# Tuning a minibinder against an enterococcal Spx/MgsR protein

We start with an 85-residue minibinder that lays its first helix across its target, runs a loop alongside one of the target's strands, and reaches in with its third helix. The target is an Spx/MgsR family RNA polymerase-binding regulatory protein from Enterococcus faecium. Every structure here is predicted, and every outcome comes from comparing computed interfaces rather than from measurement.

Target sequence: MMIKLYTGSGCSSSRRAKRWLIVHDIPFIEQNLIRQPLTKNEFIHLLKLTNNGVTEMLSTHSISYKNLVHRIDELSLSELYIEIRTSPSLLKKPIIYDQSAKQSSP

Starting design: DAAARRRRAAERRFDAYMGLFFPLLTGARTERAARRAVEEALRRVPGLDRRYLERLLRSWERSRRSGGKVPHIFIYDSAIDEAAQ

Here is the predicted structure of the unmutated complex.
């Protein structure tokens, strides 16, 4: 088991997730999305792990999302990635998955 | 005070979500056992979001049906803390 933990600065849930993993002796690799934003390849990889696509990853109650929602269906994947990189608050945090699991597609 | 109680309740809910995610990731052998764990958490911890737990369960089912090719993923939505009251 190789846990990846995506966090955000100023995010209390991210701090709680990190503390929970430490207390339970679960090793993990942390990536703070303010310091090390997702690459486009990382974004696409995470998107493939969702059941319902990109909306599962988006913080739908955030102001950033509310300003985007009326045009989100018109955006290409690359355009959406740029929006997320520009406004990291669009992305739900924390995100946790086991990196050792196999990819389902190339 | 009221802010402190709300924070402790949110922490208990967060711990419950994490405590379900990891046993589902590592331990549940049947859909019935996974469903039972979800229902026990709902009974034990007030304010857990059933829709969110159903999504965790579906992510686990997808991972299990793929033979582990699609990892089970935890994506936390802080909005469920605000809805829990």
């Amino acid at each position: 088991m190789m846990i990846k933990l995506y966090t955000g600065s100023g995010c209390s849930s991210s701090r709680r997730a990190k503390r929970w993993l430490i207390v339970h002796d679960i090793p993990f690799i942390e990536q703070n999305l303010i310091r090390q934003p997702l690459t486009k390849n990382e974004f696409i990889h995470l998107l493939k792990l969702t059941n319902n696509g990109v909306t599962e990853m988006l913080s739908t109650h955030s102001i950033s999302y509310k300003n985007l929602v009326h045009r989100i269906d018109e955006l290409s994947l690359s355009e959406l990635y740029i929006e997320i990189r520009t406004s990291p608050s669009l992305l739900k945090k924390p995100i946790i998955y086991d990196q050792s699991a196999k990819q389902s597609s190339p | 005070d009221a802010a402190a109680r709300r924070r402790r309740a949110a922490e208990r809910r967060f711990d419950a979500y994490m405590g379900l995610f990891f046993p589902l990731l590592t331990g549940a052998r049947t859909e019935r056992a996974a469903r039972r764990a979800v229902e026990e958490a709902l009974r034990r911890v007030p304010g857990l979001d059933r829709r969110y737990l159903e999504r965790l369960l579906r992510s686990w089912e997808r991972s299990r049906r793929s033979g582990g090719k699609v990892p089970h993923i935890f994506i936390y939505d802080s909005a469920i803390d605000e809805a829990a009251q």

On the binder's first helix, Phe14, Met18 and Phe22 cover a largely nonpolar patch around target Ala17, Trp20 and Leu21. In the loop, binder Phe74 and Tyr76 pair backbone to backbone with target Ile96 and Pro94. Each mutant is built on the best design so far, which we call the current lead.

## p.Phe21Arg

Binder Phe21, on the first helix, rests against target Ile96 and now becomes arginine. The predicted effect on target engagement is a large reduction from the starting design, which we keep. Arg21 forms a salt bridge with target Asp98, but that probably cannot repay the cost of bringing a charge beside a nonpolar patch.

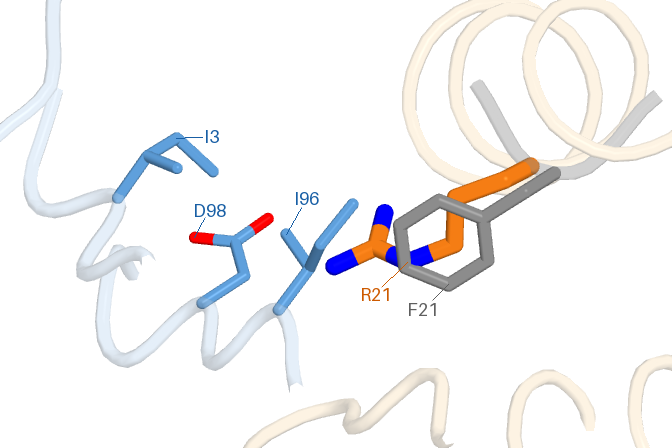
Binder change p.Phe21Arg, with the old side chain gray, the new one orange, and target Ile3, Ile96 and Asp98 blue. Only one of the repeated predictions is pictured each time, with dashes for its possible hydrogen bonds; the text counts only contacts that most of the models share.

## p.Arg62Val

Valine replaces binder Arg62, which reaches from the third helix to hydrogen-bond with the backbone of target Lys48, Leu49 and Thr50. For this mutant, predicted affinity falls steeply relative to the current lead. The valine's placement is uncertain, but its short, nonpolar side chain cannot donate those bonds, which likely explains the loss.

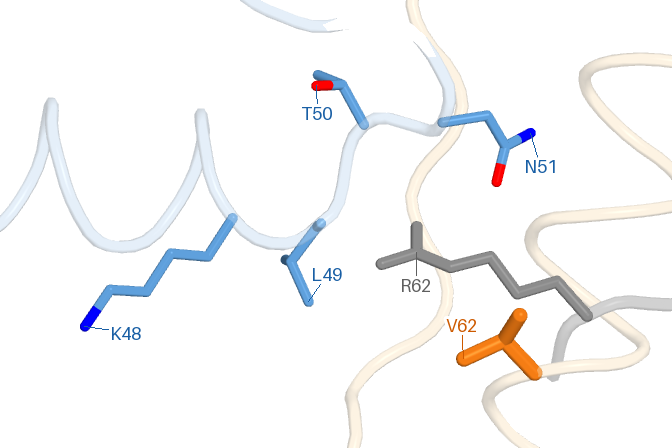
Binder change p.Arg62Val beside target Lys48, Leu49, Thr50 and Asn51.

## p.His72Ser

In the binder's loop, His72 only grazes target Ile96, Tyr97 and Asp98. With serine there, the modelled interaction gains strength, and this mutant becomes the current lead. Ser72 is just as peripheral, and binder Leu25 loses contact with target Asp98, so the contacts do not explain the gain.

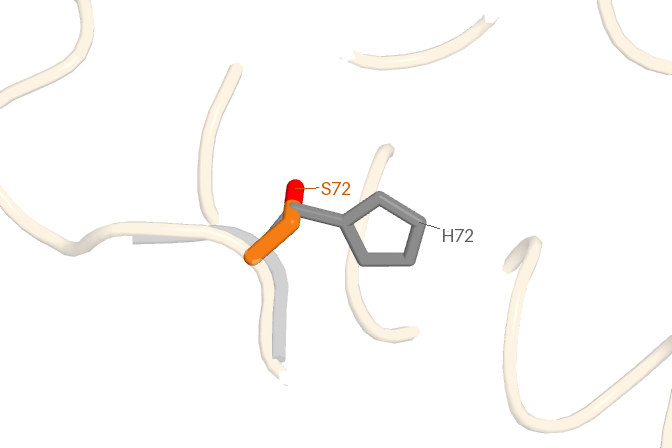
Binder change p.His72Ser, with no target residue near enough to draw.

## p.Ala2Leu/p.Phe74Met

Binder Ala2 has no steady contact, while Phe74 lies against target Ile96 and bonds to its backbone. Provided both changes are present, the binder's hold is expected to tighten, and we carry both forward. Leu2 stays unengaged and Met74 keeps the old contacts. Elsewhere, binder Phe22 reaches target Met1, and binder Gly68 pairs with the backbone of target Lys102. The loop may settle better, but neither change can be credited alone.

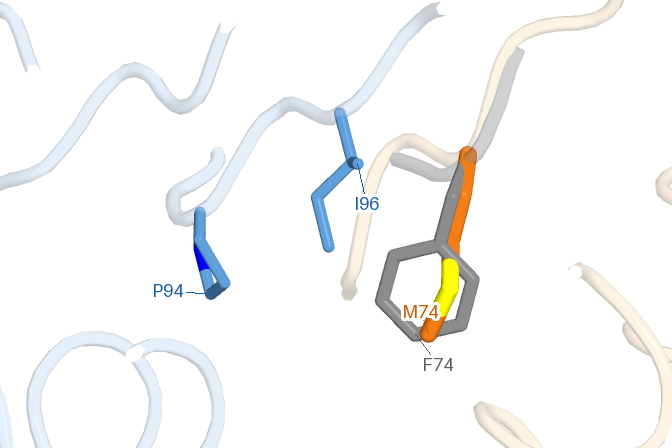
Binder change p.Phe74Met beside target Pro94 and Ile96.

## p.Gly19Ala

Binder Gly19, on the first helix, brushes target Trp20 and here acquires a methyl group. Computed target engagement is reduced against the current lead, so glycine stays. Ala19 makes no closer contact, and distant ones disappear, including the bond between binder Gly68 and target Lys102. Perhaps even a small side chain here shifts how the binder sits.

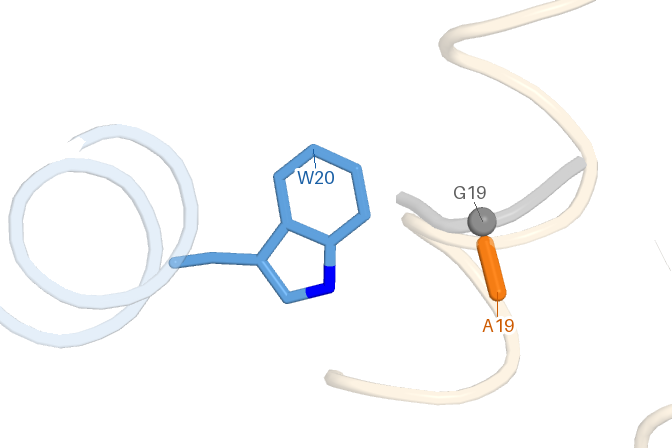
Binder change p.Gly19Ala beside target Trp20.

## p.Pro23Thr

Threonine replaces binder Pro23, a first-helix residue with no lasting target contact. Predicted affinity rises, giving us a new current lead. Thr23 also stays off the target, but binder Glu11 and Asp15 now form salt bridges with target Arg16. Proline disrupts helical hydrogen bonding, so removing it plausibly lets the helix align better.

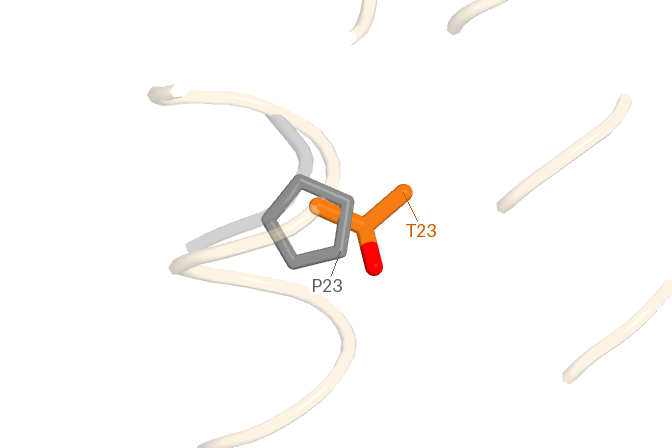
Binder change p.Pro23Thr, with no target residue close enough to show.

## p.Phe14Tyr/p.Tyr76Phe

One ring gains a hydroxyl and another loses one. Binder Phe14 touches target Ser13, Arg16, Ala17 and Pro94, while binder Tyr76 touches Ser13 and Pro94. The modelled interaction loses strength against the current lead, and we drop the pair.

Tyr14 gives up target Ala17 and Pro94, and Phe76 gives up Ser13. Target Arg16 bridges to binder Asp81 instead of Glu11 and Asp15. A hydroxyl may fit poorly at position 14, though either change could be responsible.

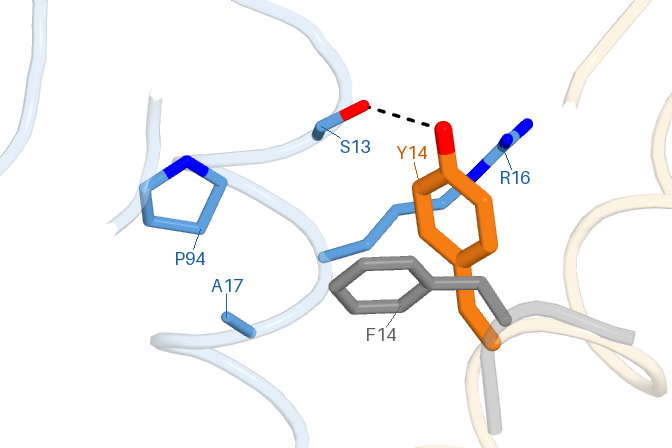
Binder change p.Phe14Tyr among target Ser13, Arg16, Ala17 and Pro94.

## p.Arg55Gln

Binder Arg55, on the third helix, leans on target Glu56 and sits near the like charge of target Lys92. With glutamine present, the predicted hold stays about the same, so we keep arginine. Gln55 makes no steady contact. The binder's loop gains hydrogen bonds to target Ser59 and Lys93 but loses its salt bridge to Lys92, so gains and losses may cancel.

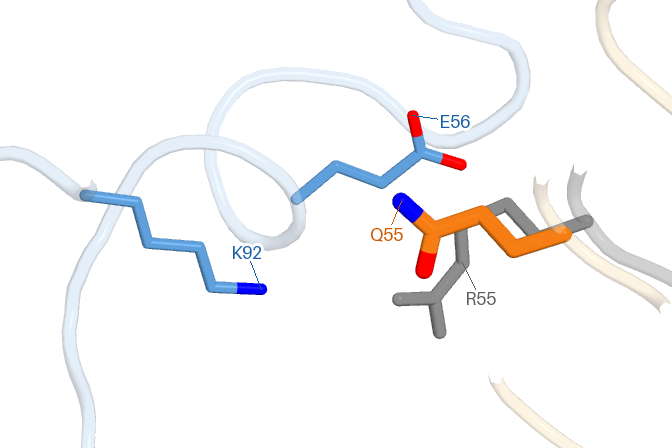
Binder change p.Arg55Gln near target Glu56 and Lys92.

## p.Leu25Phe/p.Arg62His

In the current lead, first-helix Leu25 touches target Met1 and Asp98, and binder Arg62 bonds to the target backbone from Lys48 to Thr50. The predicted effect of changing both is reduced engagement, and neither is kept. Phe25 retains leucine's partners, while His62 trades the backbone bonds for a hydrogen bond to target Asn51. Given the valine result, losing arginine is the likelier cause, though this pair cannot prove it.

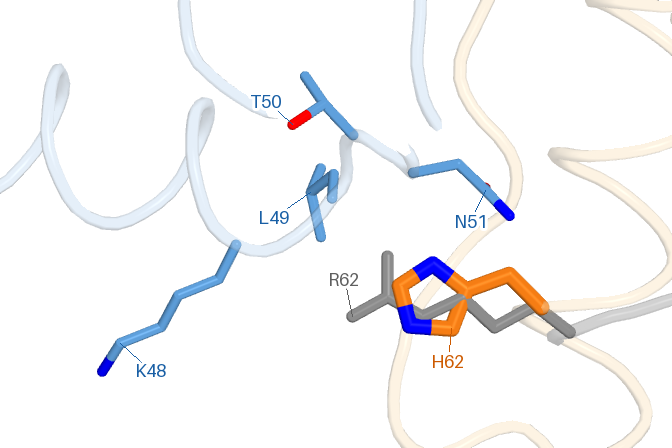
Binder change p.Arg62His beside target Lys48, Leu49, Thr50 and Asn51.

## p.Tyr76Trp/p.Asp77Glu

Both of these loop residues grow. Binder Tyr76 meets target Ser13 and Pro94, and binder Asp77 forms a salt bridge with target Lys92. Computed affinity stays level, and the current lead stands. Trp76 adds a hydrogen bond to target Ser13 and contact with Lys93, Glu77 keeps the bridge, and binder Phe21 slips off target Ile96. Preserving an aromatic and an acid here seems sufficient.

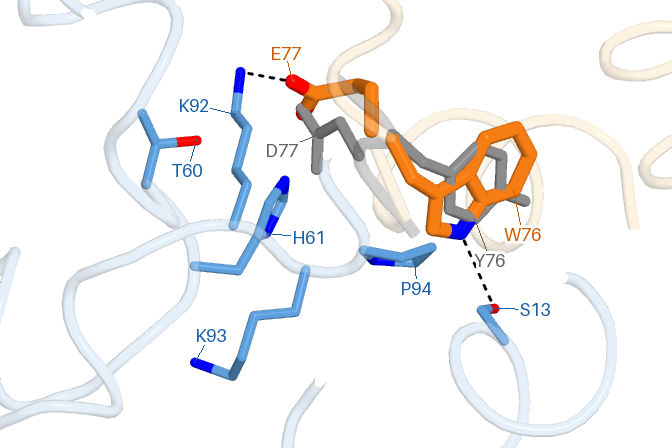
Binder changes p.Tyr76Trp/p.Asp77Glu with target residues including Ser13, Lys92, Lys93 and Pro94.

## p.Phe22Tyr

Binder Phe22 nestles among target Met1, Ile3, Trp20, Leu21 and Ile26. With tyrosine, the modelled interaction keeps roughly the strength of the current lead without displacing it. Tyr22 loses Ile3 and Leu21, while binder Thr26 picks up target Met1, which may compensate.

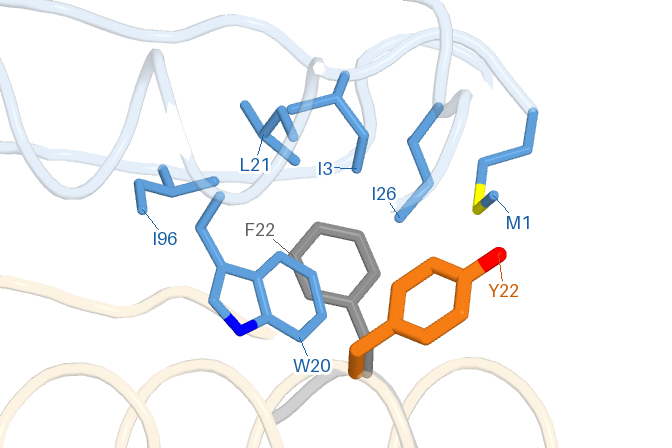
Binder change p.Phe22Tyr among target Met1, Ile3, Trp20, Leu21, Ile26 and Ile96.

## p.Leu25His

We return to binder Leu25, against target Met1 and Asp98. With histidine in place, the binder's hold is expected to remain much the same, and leucine stays. His25 gives up Met1 and hydrogen-bonds to Asp98, apparently an even exchange of nonpolar for polar contact.

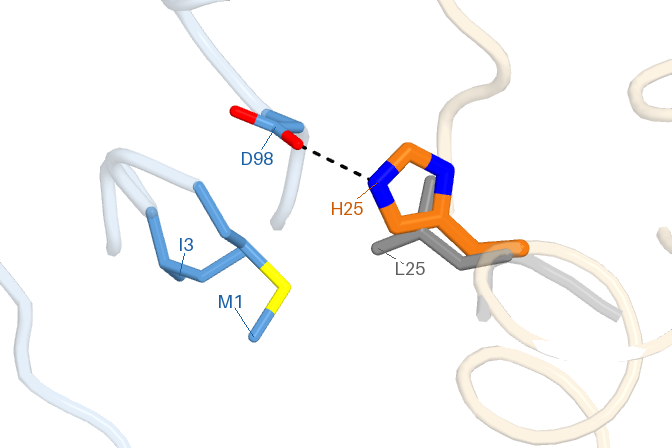
Binder change p.Leu25His near target Met1, Ile3 and Asp98.

## p.Phe21Tyr

Binder Phe21, resting on target Ile96, this time becomes tyrosine. Predicted engagement is comparable to that of the current lead, which we retain. Tyr21 only skims target Ile96, Tyr97 and Asp98. Close contact with Ile96 therefore looks dispensable, suggesting that arginine's difficulty lies in its charge or its lack of a ring.

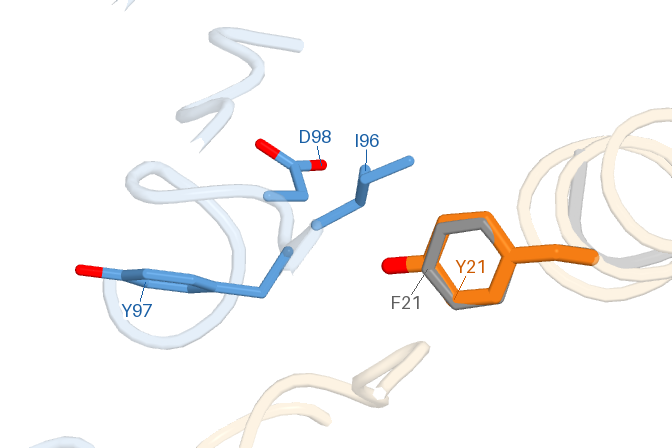
Binder change p.Phe21Tyr beside target Ile96, Tyr97 and Asp98.

## p.Met74Leu

Binder Met74 lies against target Ile96 and pairs with its backbone. For the leucine mutant, predicted affinity stays level, so methionine remains. Leu74 preserves both interactions, probably because it is similarly nonpolar and the hydrogen bonding uses only the main chain.

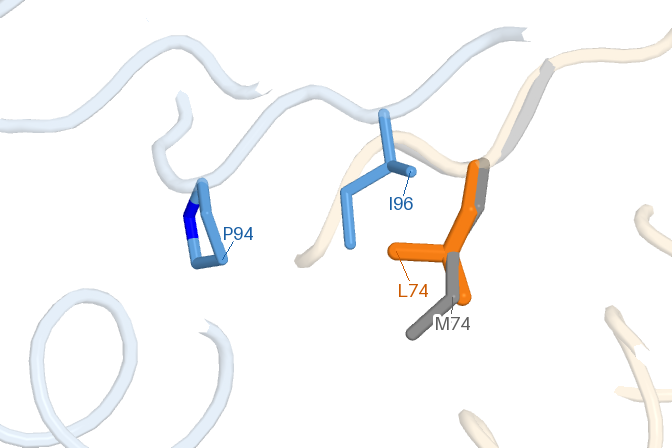
Binder change p.Met74Leu beside target Pro94 and Ile96.

## p.Gly19Val/p.Ile73Lys

Binder Gly19 lightly meets target Trp20, while Ile73, in the binder's loop, fits against target Leu49, Ile95 and Tyr97. With both changes present, the hold is predicted to loosen greatly, and we discard them.

Lys73 abandons those partners for a salt bridge with target Glu56. Val19 still hardly reaches Trp20, and binder Asp15 loses both its Trp20 contact and its bridge to target Arg16. Vacating a hydrophobic site is probably costly, but the alanine result suggests that position 19 may contribute too.

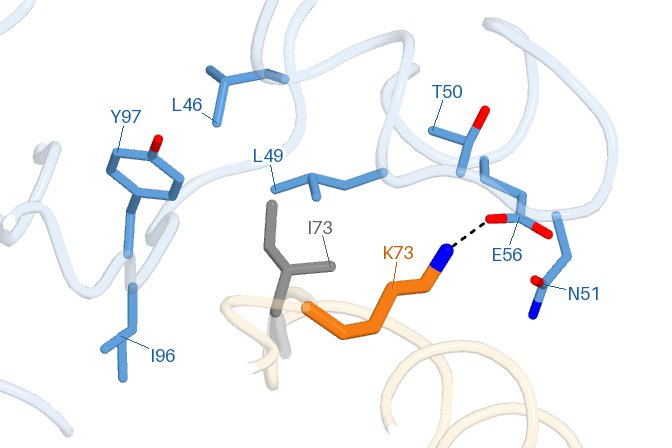
Binder change p.Ile73Lys with target residues including Leu49, Glu56 and Tyr97.

## p.Met18Tyr

Binder Met18 extends from the first helix to target Ala17, Trp20, Leu21 and Ile96. The tyrosine mutant's computed interaction loses strength against the current lead, so methionine stays. Tyr18 misses Leu21 and Ile96, and although its neighbours find new contacts, binder Glu11 parts from target Arg16. A rigid ring probably cannot follow the contour that flexible methionine fills.

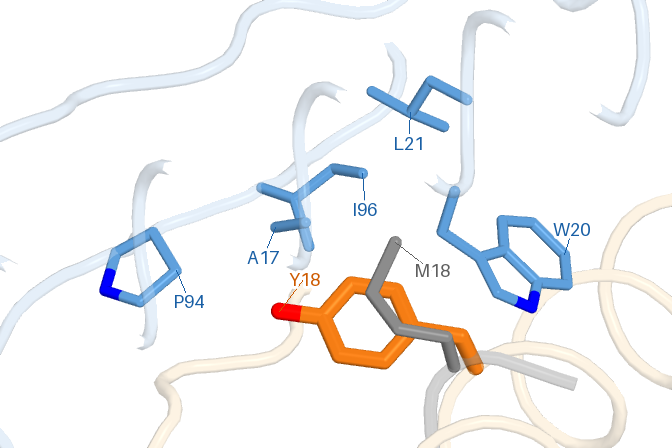
Binder change p.Met18Tyr among target Ala17, Trp20, Leu21, Pro94 and Ile96.

## p.Lys69Gln

Glutamine replaces binder Lys69, a loop residue in glancing contact with target Lys102. Modelled engagement is comparable to that of the current lead, and the change is not adopted. Gln69 settles against Lys102 and binder Val70 meets target Leu49, but these additions appear to matter little.

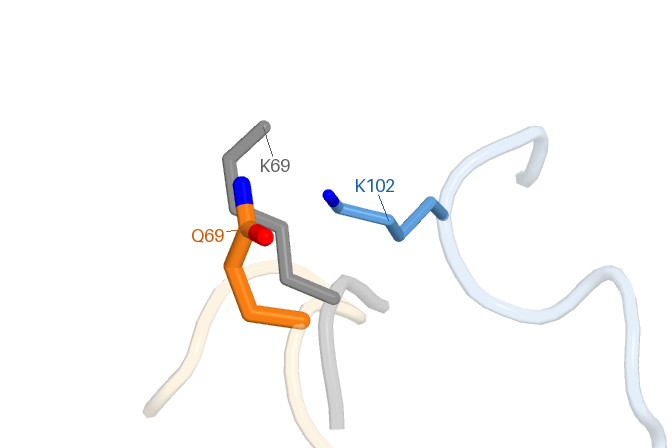
Binder change p.Lys69Gln beside target Lys102.

## p.Glu11Gln

Binder Glu11, on the first helix, lies along target Arg16 and forms a salt bridge with it. For the glutamine mutant, predicted affinity stays level, leaving the current lead in place. Gln11 keeps the contact without the bridge, perhaps because binder Asp15 already offers Arg16 an acidic partner.

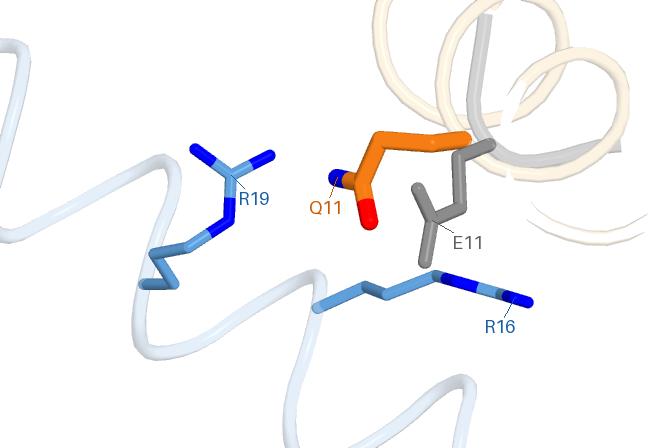
Binder change p.Glu11Gln near target Arg16 and Arg19.

## p.Ala2Leu/p.Pro23Thr/p.His72Ser/p.Phe74Met

The best design overall carries these four changes and is predicted to bind far better than the start. Notice that only position 74 makes firm target contact, so much of the gain may come from how the binder presents its other residues.

Final design: DLAARRRRAAERRFDAYMGLFFTLLTGARTERAARRAVEEALRRVPGLDRRYLERLLRSWERSRRSGGKVPSIMIYDSAIDEAAQ

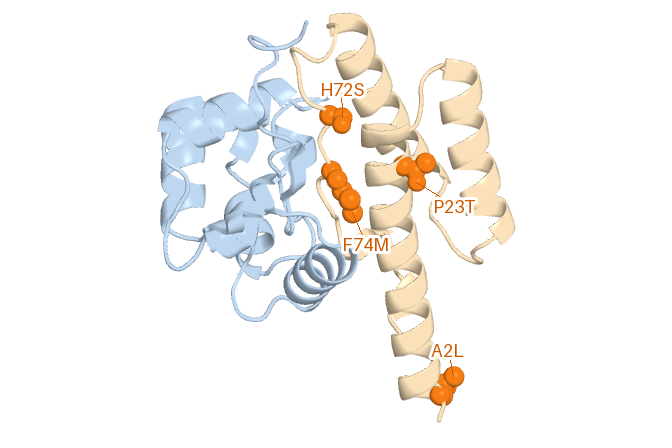
The whole final complex, with the target pale blue, the binder pale orange, and side chains that differ from the start as orange spheres.

## What this target wants from a binder

The predictions favor a nonpolar helix face over target Ala17, Trp20, Leu21 and Ile96. On the binder, that means flexible methionine at 18, aromatic rings at 21 and 22, and probably phenylalanine at 14. They also favor glycine at 19, threonine over proline at 23, and probably an acid near target Arg16.

In the binder's loop, the favored arrangement has serine at 72, a hydrophobic side chain at 73, methionine or leucine at 74, and tyrosine or tryptophan at 76, with backbone pairing to target Pro94 and Ile96. From the third helix, binder Arg62 appears to be an anchor, bonding to the target backbone from Lys48 to Thr50. Binder positions 11, 25, 55 and 69 look more forgiving.

The predictions argue against shortening binder Arg62, adding bulk at 18 or 19, and placing a positive charge at 21 or, less certainly, at 73. Both mutants that trade a nonpolar contact at those last positions for a salt bridge are predicted to bind far more weakly.